Reshaping a minibinder against a bacterial CBS domain-containing protein

A glutamine stands among leucines, a methionine and isoleucines on the surface of our target, a bacterial CBS domain-containing protein. It is a polar side chain in a largely oily site, and a 93-residue helical minibinder is modelled lying across it. Every structure and binding outcome described here is a computational prediction, and none has been measured.

Target sequence: MRTAKDIMTSPAITIGPDADITEAAKILLDRDINGLPVVDDSGRVVGIICQSDLVRMQKSLPIPSLFTLLDGFVPLSTTALLETEVKRIAASKVADAMTRKVEFISPDTGVDIIATLMVDKQFHTLPVVDQGRLVGVVGKRDILRTLLPR

Starting binder sequence: SNALKRFLYRQIYKQFKSQARELREAIRKTAREIKKADGKEKKKLEKIYRKLQRAYRVAYGFARVFKRKIRELDAENGYNNYDDDDDDDDFRY

This is the structural model for those sequences.
């Protein structure tokens, strides 16, 4: 019977809550990982920042819609407003964008339970915590490997 | 490094480029309908055509502004980036 410790990625790549959000974005995009645990100076998981957080930041940008373009009411300040928002987002800290309510699993959590959590709660990444300390992460790829022949 | 700023500028660029592409297709479709029309119908279509052209120029212009911002950002990092995926030729008639 396989558990989180048998399938998890360890050690986990992490980031601090006071790090610049641009550092988190670089890790997520360059390493093609879905979620990055945020750990404080004591080693406790205080959040998770995901590729979906980057998408959400993109979706918040005030880009004129096709309808607005056709109506011709595009403000002269559009470029400046967009650039200001990009600079504001880029100056943010990880703590400003991270998900704070993080679901944890233990090293002994069975793979069937983990798969159920990922489907039912729509998690892409689950931190593995042992005695308050991050010991690894389980992502969808780790689960999929359990379904494939070696 | 400004990976996130570059990512956001590229997403803005892609959105305006997509809008310009949709408008270009609408312009081409409207031009074909103008060839078939006469009288009042042709005049209505020509008004729509000009409206589409103005919107296209705005979307295209914004796309070029943000493409330039990406280029400027890459130059600050010491790169001379000639990334021409979907170059300016995609916006011509």
């Amino acid at each position: 019977m396989r558990t989180a410790k048998d399938i998890m990625t360890s050690p986990a790549i992490t980031i601090g809550p006071d790090a610049d959000i641009t550092e988190a974005a670089k890790i997520l995009l360059d390493r093609d990982i879905n979620g990055l645990p945020v750990v404080d100076d004591s080693g406790r998981v205080v959040g998770i920042i995901c590729q979906s957080d980057l998408v959400r930041m993109q979706k918040s940008l005030p880009i004129p819609s096709l309808f607005t373009l056709l109506d011709g009411f595009v403000p002269l300040s559009t470029t400046a407003l967009l650039e200001t928002e990009v600079k504001r987002i880029a100056a943010s800290k990880v703590a400003d964008a991270m998900t704070r309510k993080v679901e944890f699993i233990s090293p002994d959590t069975g793979v069937d339970i983990i798969a159920t959590l990922m489907v039912d709660k729509q998690f892409h990444t689950l931190p593995v915590v042992d005695q308050g300390r991050l010991v690894g992460v389980v992502g969808k790829r780790d689960i999929l490997r359990t379904l494939l022949p070696r | 490094s400004n990976a996130l700023k570059r990512f956001l500028y590229r997403q803005i660029y892609k959105q305006f480029k997509s809008q310009a592409r949709e408008l270009r297709e609408a312009i081409r479709k409207t031009a074909r309908e103008i060839k078939k029309a006469d009288g009042k119908e042709k005049k209505k279509l020509e008004k729509i055509y000009r409206k589409l052209q103005r919107a296209y120029r705005v979307a295209y212009g914004f796309a070029r502004v943000f493409k330039r911002k990406i280029r400027e950002l890459d130059a600050e990092n010491g790169y001379n980036n000639y990334d021409d995926d979907d170059d300016d030729d995609d916006f011509r008639y």

The glutamine is the target's Q58. The binder's first helix runs past it, from the target's T22 and A25 to a loop carrying I63 and P64. The second helix covers the target's L69, L70, T79 and E83. Each step mutates the best design so far, called the baseline, and is compared with it. Mutations always refer to the binder.

In step 1, Q11->N/V65->H is predicted to render the binder more potent at binding the target. On the first helix, N11 rests against the target's Q58, as the longer glutamine did. On the second, valine only grazed the target's T79, whereas histidine packs against it and hydrogen bonds to E83. The binder's F7 also picks up Q58. A polar ring plausibly suits the neighbouring threonine and glutamate, but the two mutations arrive together and share the credit. Both enter the baseline.

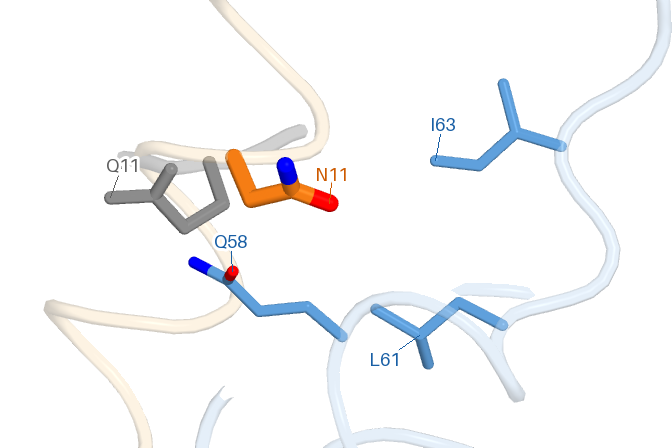
Q11->N near the target's Q58, L61 and I63, with the old side chain gray, the new one orange and target residues blue. Only one of the repeated predictions is pictured each time, with dashes for its possible hydrogen bonds; the discussion ignores those that don't recur across predictions.

In step 2, the F7->H variant of the baseline is a weaker predicted binder. Phenylalanine on the first helix lies against the target's L29, L54 and Q58. Histidine hydrogen bonds to Q58 but lets go of both leucines, and the binder's L4 and L8 lose some packing too. The new bond apparently cannot repay the lost hydrophobic contact, and F7 stays.

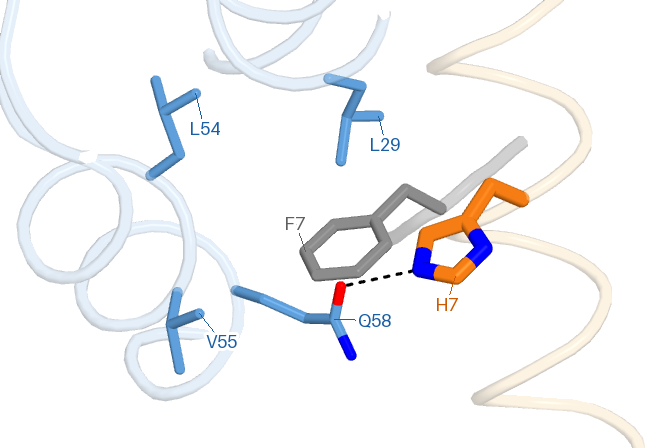
F7->H beside the target's L29, L54, V55 and Q58.

In step 3, N2->R/L52->I likely makes the binder far looser than the baseline, according to the prediction. Neither side chain at position 2 holds a steady contact. On the second helix, leucine packs against the target's L70, which isoleucine only brushes. The binder's L4 also loses the target's A25, and F7 loses L29 and L54. The small local changes do not readily explain so large a drop, and the pair is discarded.

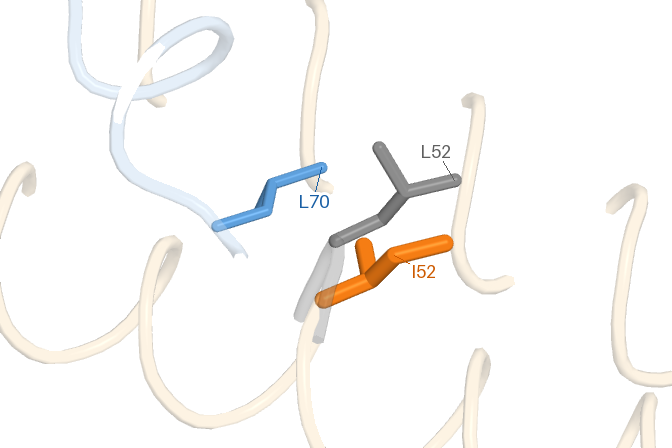
L52->I next to the target's L70.

In step 4, L4->T renders the binder much less potent in the model. Near the start of the first helix, leucine fits against the target's T22, A25 and M57. Threonine hydrogen bonds to T22 and touches A90 instead, while the binder's F7 comes away from the target's L29 and L54. New hydrogen bonds appear elsewhere, yet the short, polar side chain seems a poor substitute for leucine's nonpolar bulk.

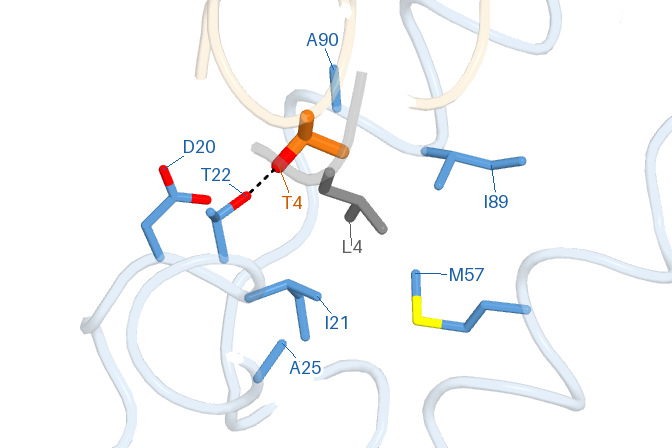
L4->T among the target's T22, A25, M57 and A90.

In step 5, the L8->K variant is expected to be a far weaker binder than the baseline. One helical turn along, leucine nestles among the target's M57, Q58, L61, V86 and I89. Lysine keeps only L61 and V86, and the binder's L4 and F7 lose packing as well. Placing a charge in this greasy hollow, with no acidic partner, is probably costly.

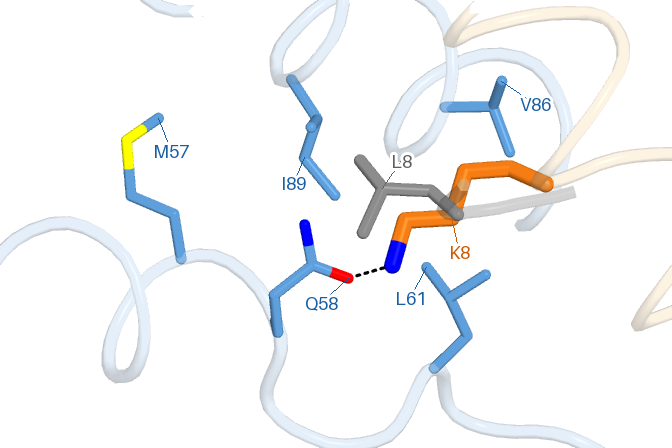
L8->K amid the target's M57, Q58, L61, V86 and I89.

In step 6, L8->R is predicted to make binding much looser. Arginine retains leucine's contacts with the target's Q58, V86 and I89 and adds a hydrogen bond to Q58, but gives up M57 and L61. Together with lysine, this suggests that the hollow resists positive charge even when the side chain finds a polar partner. L8 stays.

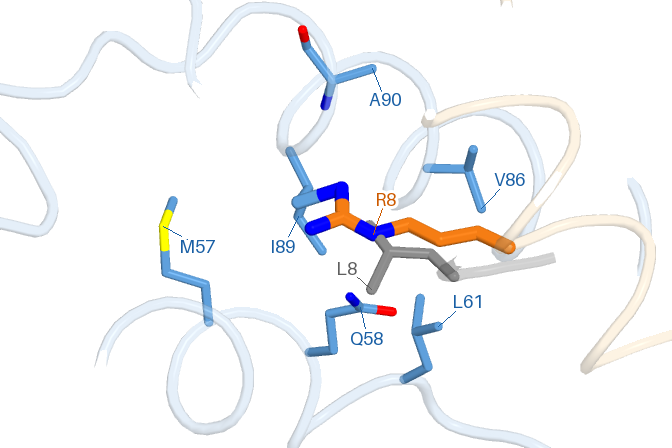
L8->R with the target's M57, Q58, L61, V86 and I89.

In step 7, L4->A/L8->I renders the binder less potent by prediction. The binder shifts on the target. Alanine touches the target's T22 and A90 in place of leucine's T22, A25 and M57. Isoleucine keeps V86 and I89 but trades M57, Q58 and L61 for T22 and A90. Both replacements are nonpolar, so size and shape seem to matter too, although their separate effects are unknown.

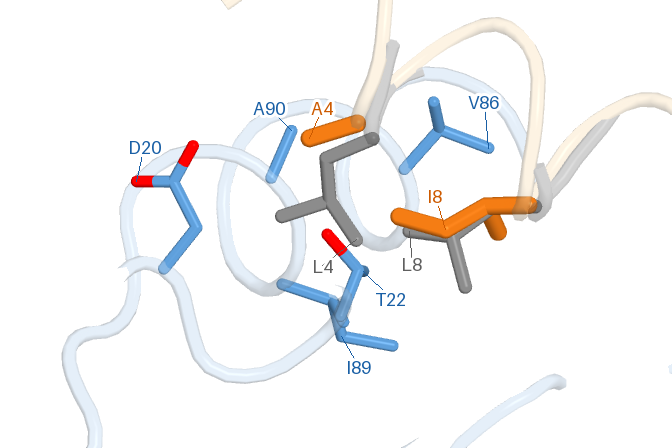
L4->A/L8->I near the target's T22, V86, I89 and A90, with the old binder laid onto the new pose.

In step 8, the L4->F/H65->I variant is modelled as a weaker binder. Phenylalanine keeps leucine's partners and adds the target's I21, L54 and I89, but the binder's L8 loses M57 and L61. At position 65, isoleucine hardly reaches the target's T79 and cannot form histidine's hydrogen bond to E83. Crowding by the ring, the missing bond, or both could be responsible. Wider contact at one position does not guarantee a better design.

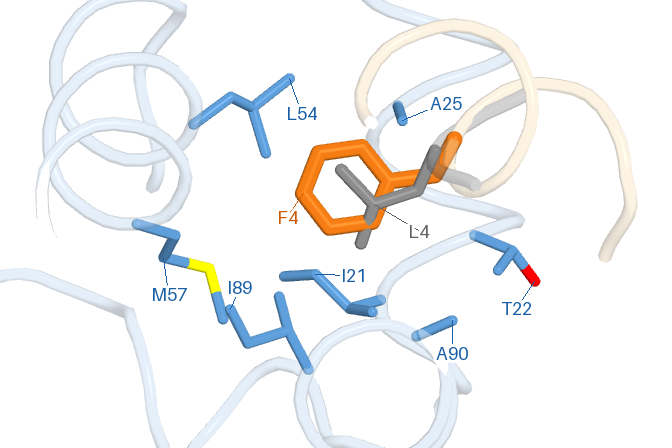
L4->F against the target's I21, T22, A25, L54, M57 and I89.

In step 9, A59->K likely loosens the predicted binding relative to the baseline. This second-helix alanine only skims the target's L66. Lysine reaches the backbone of the target's P64 and S65 with hydrogen bonds and packs against L69, while the binder's F16 and Q19 lose their contacts with L66. Confining a flexible, charged side chain here may cost more than those bonds return, and A59 stays.

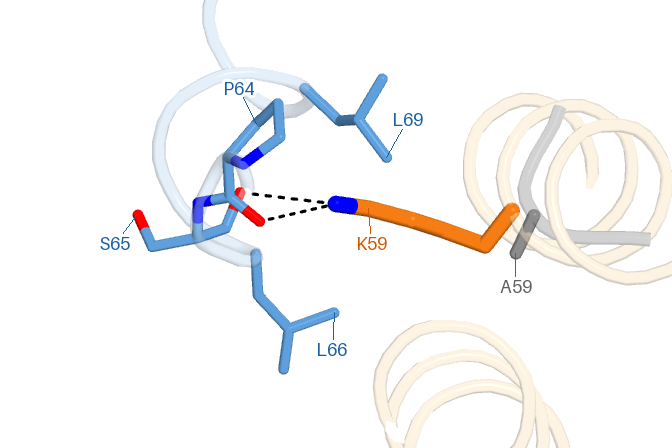
A59->K alongside the target's P64, S65, L66 and L69.

In step 10, L4->V/F16->Y is computed to render the binder far less potent. Valine exchanges the target's T22, A25 and M57 for I21 and A90. Midway along the first helix, tyrosine keeps phenylalanine's contacts with the target's I63 and L66 and hydrogen bonds to the backbone of P64, but loses L82. Valine shares threonine's short, branched shape, which hints at a similar problem at position 4, though tyrosine may contribute.

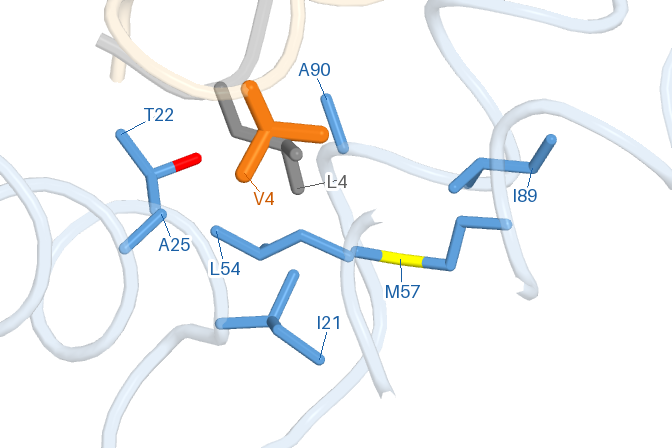
L4->V near the target's I21, T22, A25, M57 and A90.

In step 11, the N2->H/K51->Y variant is a weaker binder than the baseline in the prediction. Position 2 again makes no lasting contact. On the second helix, lysine forms a salt bridge with the target's D71, whereas tyrosine merely grazes L70. Losing the charge pair is a plausible cause, though it is not tested alone. Neither mutation is kept.

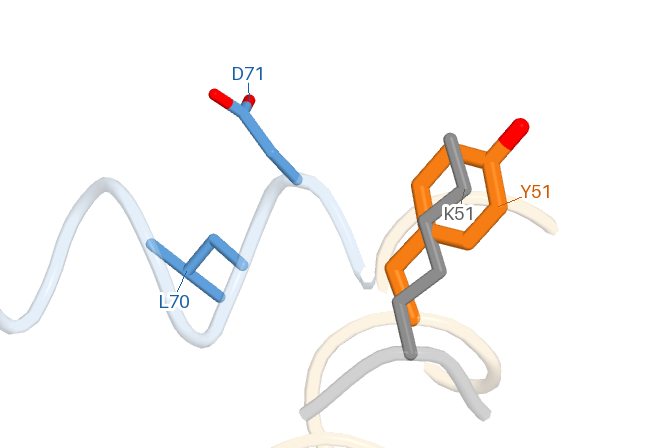
K51->Y by the target's L70 and D71.

In step 12, L4->I/L23->V is expected to give a looser binder. Isoleucine holds the target's T22 and A25 and adds I21 and A90, but M57 slips away from both this position and the binder's L8. Further along the first helix, leucine packs against the target's F67, while valine scarcely touches L66 and L70. Both replacements branch close to the backbone, which may alter the fit and is generally less favorable in a helix.

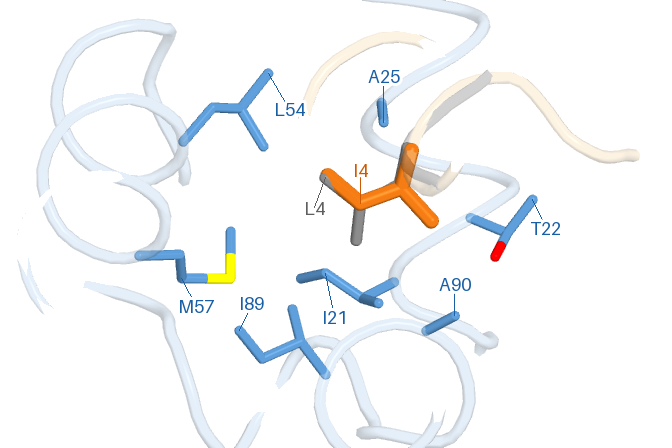
L4->I among the target's I21, T22, A25, M57 and A90.

In step 13, N11->T lowers the binder's predicted potency. Threonine preserves asparagine's packing against the target's Q58, hydrogen bonds to it and also reaches L61. These local gains do not explain the outcome. The binder's F16 and Q19 lose the target's L66, but the link to the mutation is unclear. N11 stays.

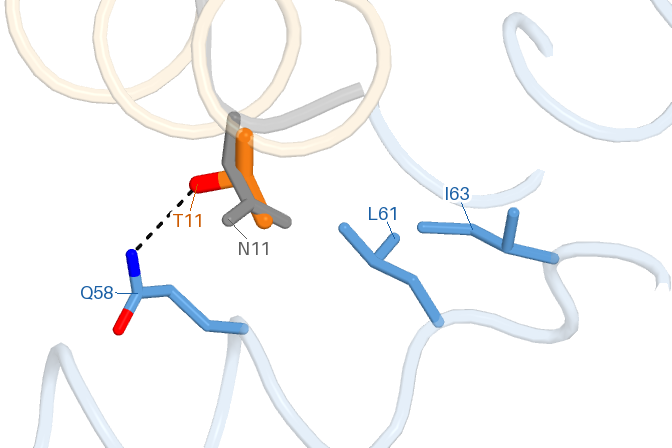
N11->T beside the target's Q58, L61 and I63.

In step 14, the A3->Q variant is predicted to be a far weaker binder. Alanine, at the start of the first helix, sits against the target's K26, while glutamine finds no stable partner. The binder's L4 loses the target's A25, and F7 loses L29 and L54. A small side chain may be what lets this end of the helix lie close, so A3 is retained.

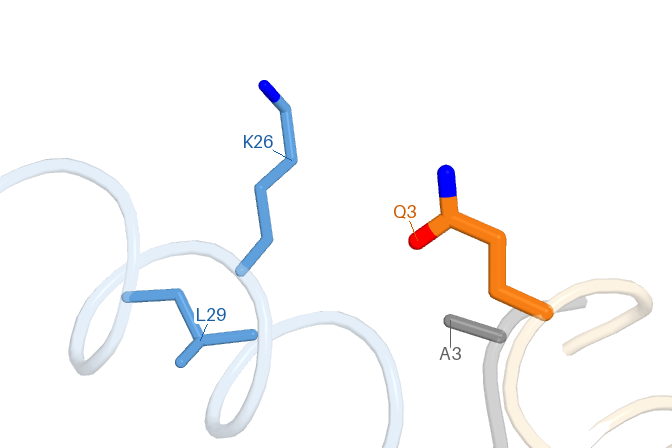
A3->Q facing the target's K26 and L29.

In step 15, F66->D makes the modelled binding looser than the baseline's. Phenylalanine on the second helix covers the target's T79, L82 and E83. Aspartate holds none of them, and the binder's Y9 also loses E83. The mutation removes a broad nonpolar surface and puts a negative charge near a glutamate, either of which could account for the decline.

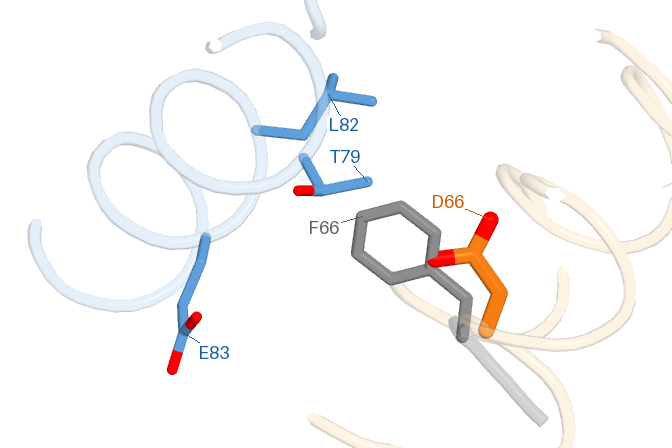
F66->D near the target's T79, L82 and E83.

In step 16, K5->Y renders the binder more potent in the prediction. Lysine on the first helix touches the target's V86 and A90. Tyrosine keeps both and adds K87, and the binder's S1 gains a hydrogen bond to the backbone of the target's T22. The ring can probably lie along K87's hydrocarbon stem without bringing like charges together. The binder's F16 and Q19 lose the target's L66 here too, so that loss alone is a poor guide to the outcome. Y5 joins the baseline.

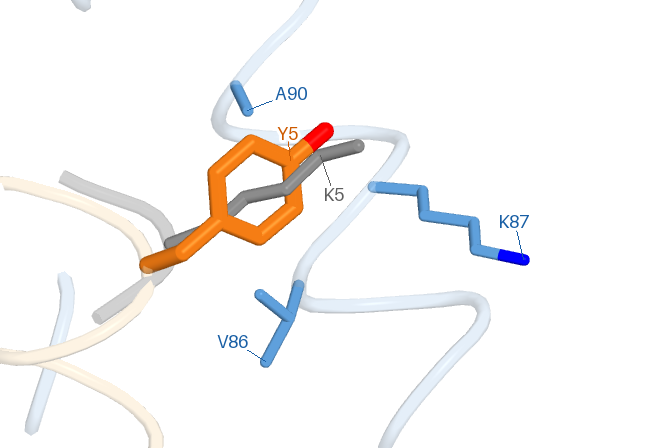
K5->Y against the target's V86, K87 and A90.

In step 17, the Y5->L variant is a weaker predicted binder than the updated baseline. Where tyrosine spans the target's V86, K87 and A90, leucine makes only glancing contact with V86 and A90, and the binder's S1 loses its hydrogen bond. Removing lysine's charge may therefore be only part of the story, with the ring's reach and flat face also counting. Y5 stays.

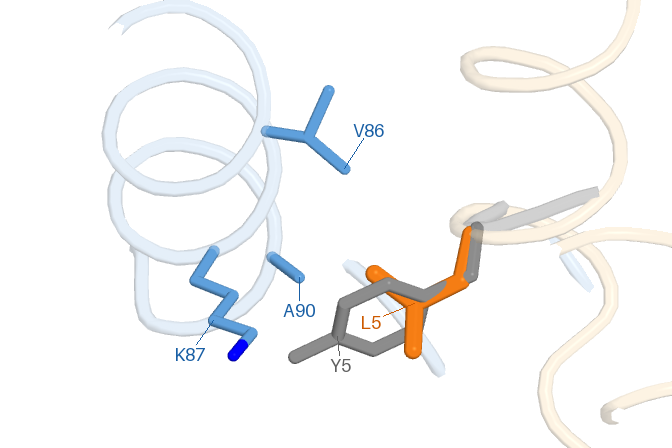
Y5->L next to the target's V86, K87 and A90.

In step 18, L8->W/Q19->W likely makes the binder looser than the baseline, as modelled. W8 keeps most of leucine's partners, swaps the target's L61 for A90 and hydrogen bonds to the backbone of L54. W19 spreads over the target's I63 through L66 and L69, but sacrifices glutamine's hydrogen bond to the backbone of P64. The binder's S1 and A3 lose their contacts, suggesting that the added bulk displaces the start of the helix. Neither tryptophan can be singled out, and neither is kept.

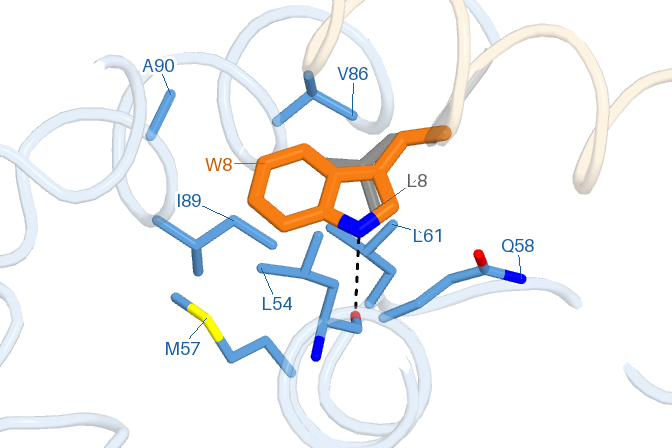
L8->W amid the target's L54, M57, Q58, L61, V86 and A90.

The best design overall comes from step 16 and carries K5->Y/Q11->N/V65->H. It is predicted to bind far better than the starting design, with a confidently modelled interface.

Final binder sequence: SNALYRFLYRNIYKQFKSQARELREAIRKTAREIKKADGKEKKKLEKIYRKLQRAYRVAYGFARHFKRKIRELDAENGYNNYDDDDDDDDFRY

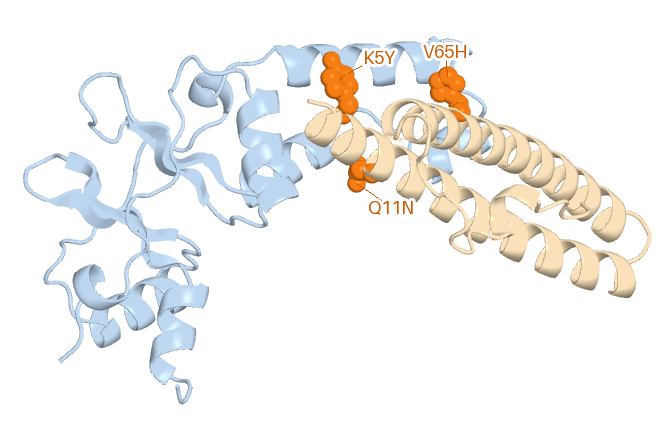
The whole final complex, with the target pale blue, the binder pale orange and the side chains at positions 5, 11 and 65 as orange spheres.

For this target, the predictions favor a closely fitted, nonpolar face on the binder's first helix. They favor small alanine at position 3 against the target's K26, leucine at 4 against T22 and A25, and tyrosine at 5 across V86, K87 and A90. Phenylalanine at 7 covers the target's L29 and L54, and leucine at 8 fills the hollow lined by M57, L61, V86 and I89. Further along, the binder's I12, F16 and Q19 meet the target's loop around I63 and P64, though none is varied alone.

On the second helix, the predictions favor phenylalanine at 66 over the target's L82 and alanine over lysine at 59. Histidine at 65, bonded to the target's E83, is favored jointly with asparagine at 11 beside Q58. The changes to avoid are positive charge at 8, negative charge at 66, a long side chain at 3 and short, branched ones at 4. Above all, the predictions discourage trading well-fitted hydrophobic packing for an extra hydrogen bond, even one to the target's inviting Q58.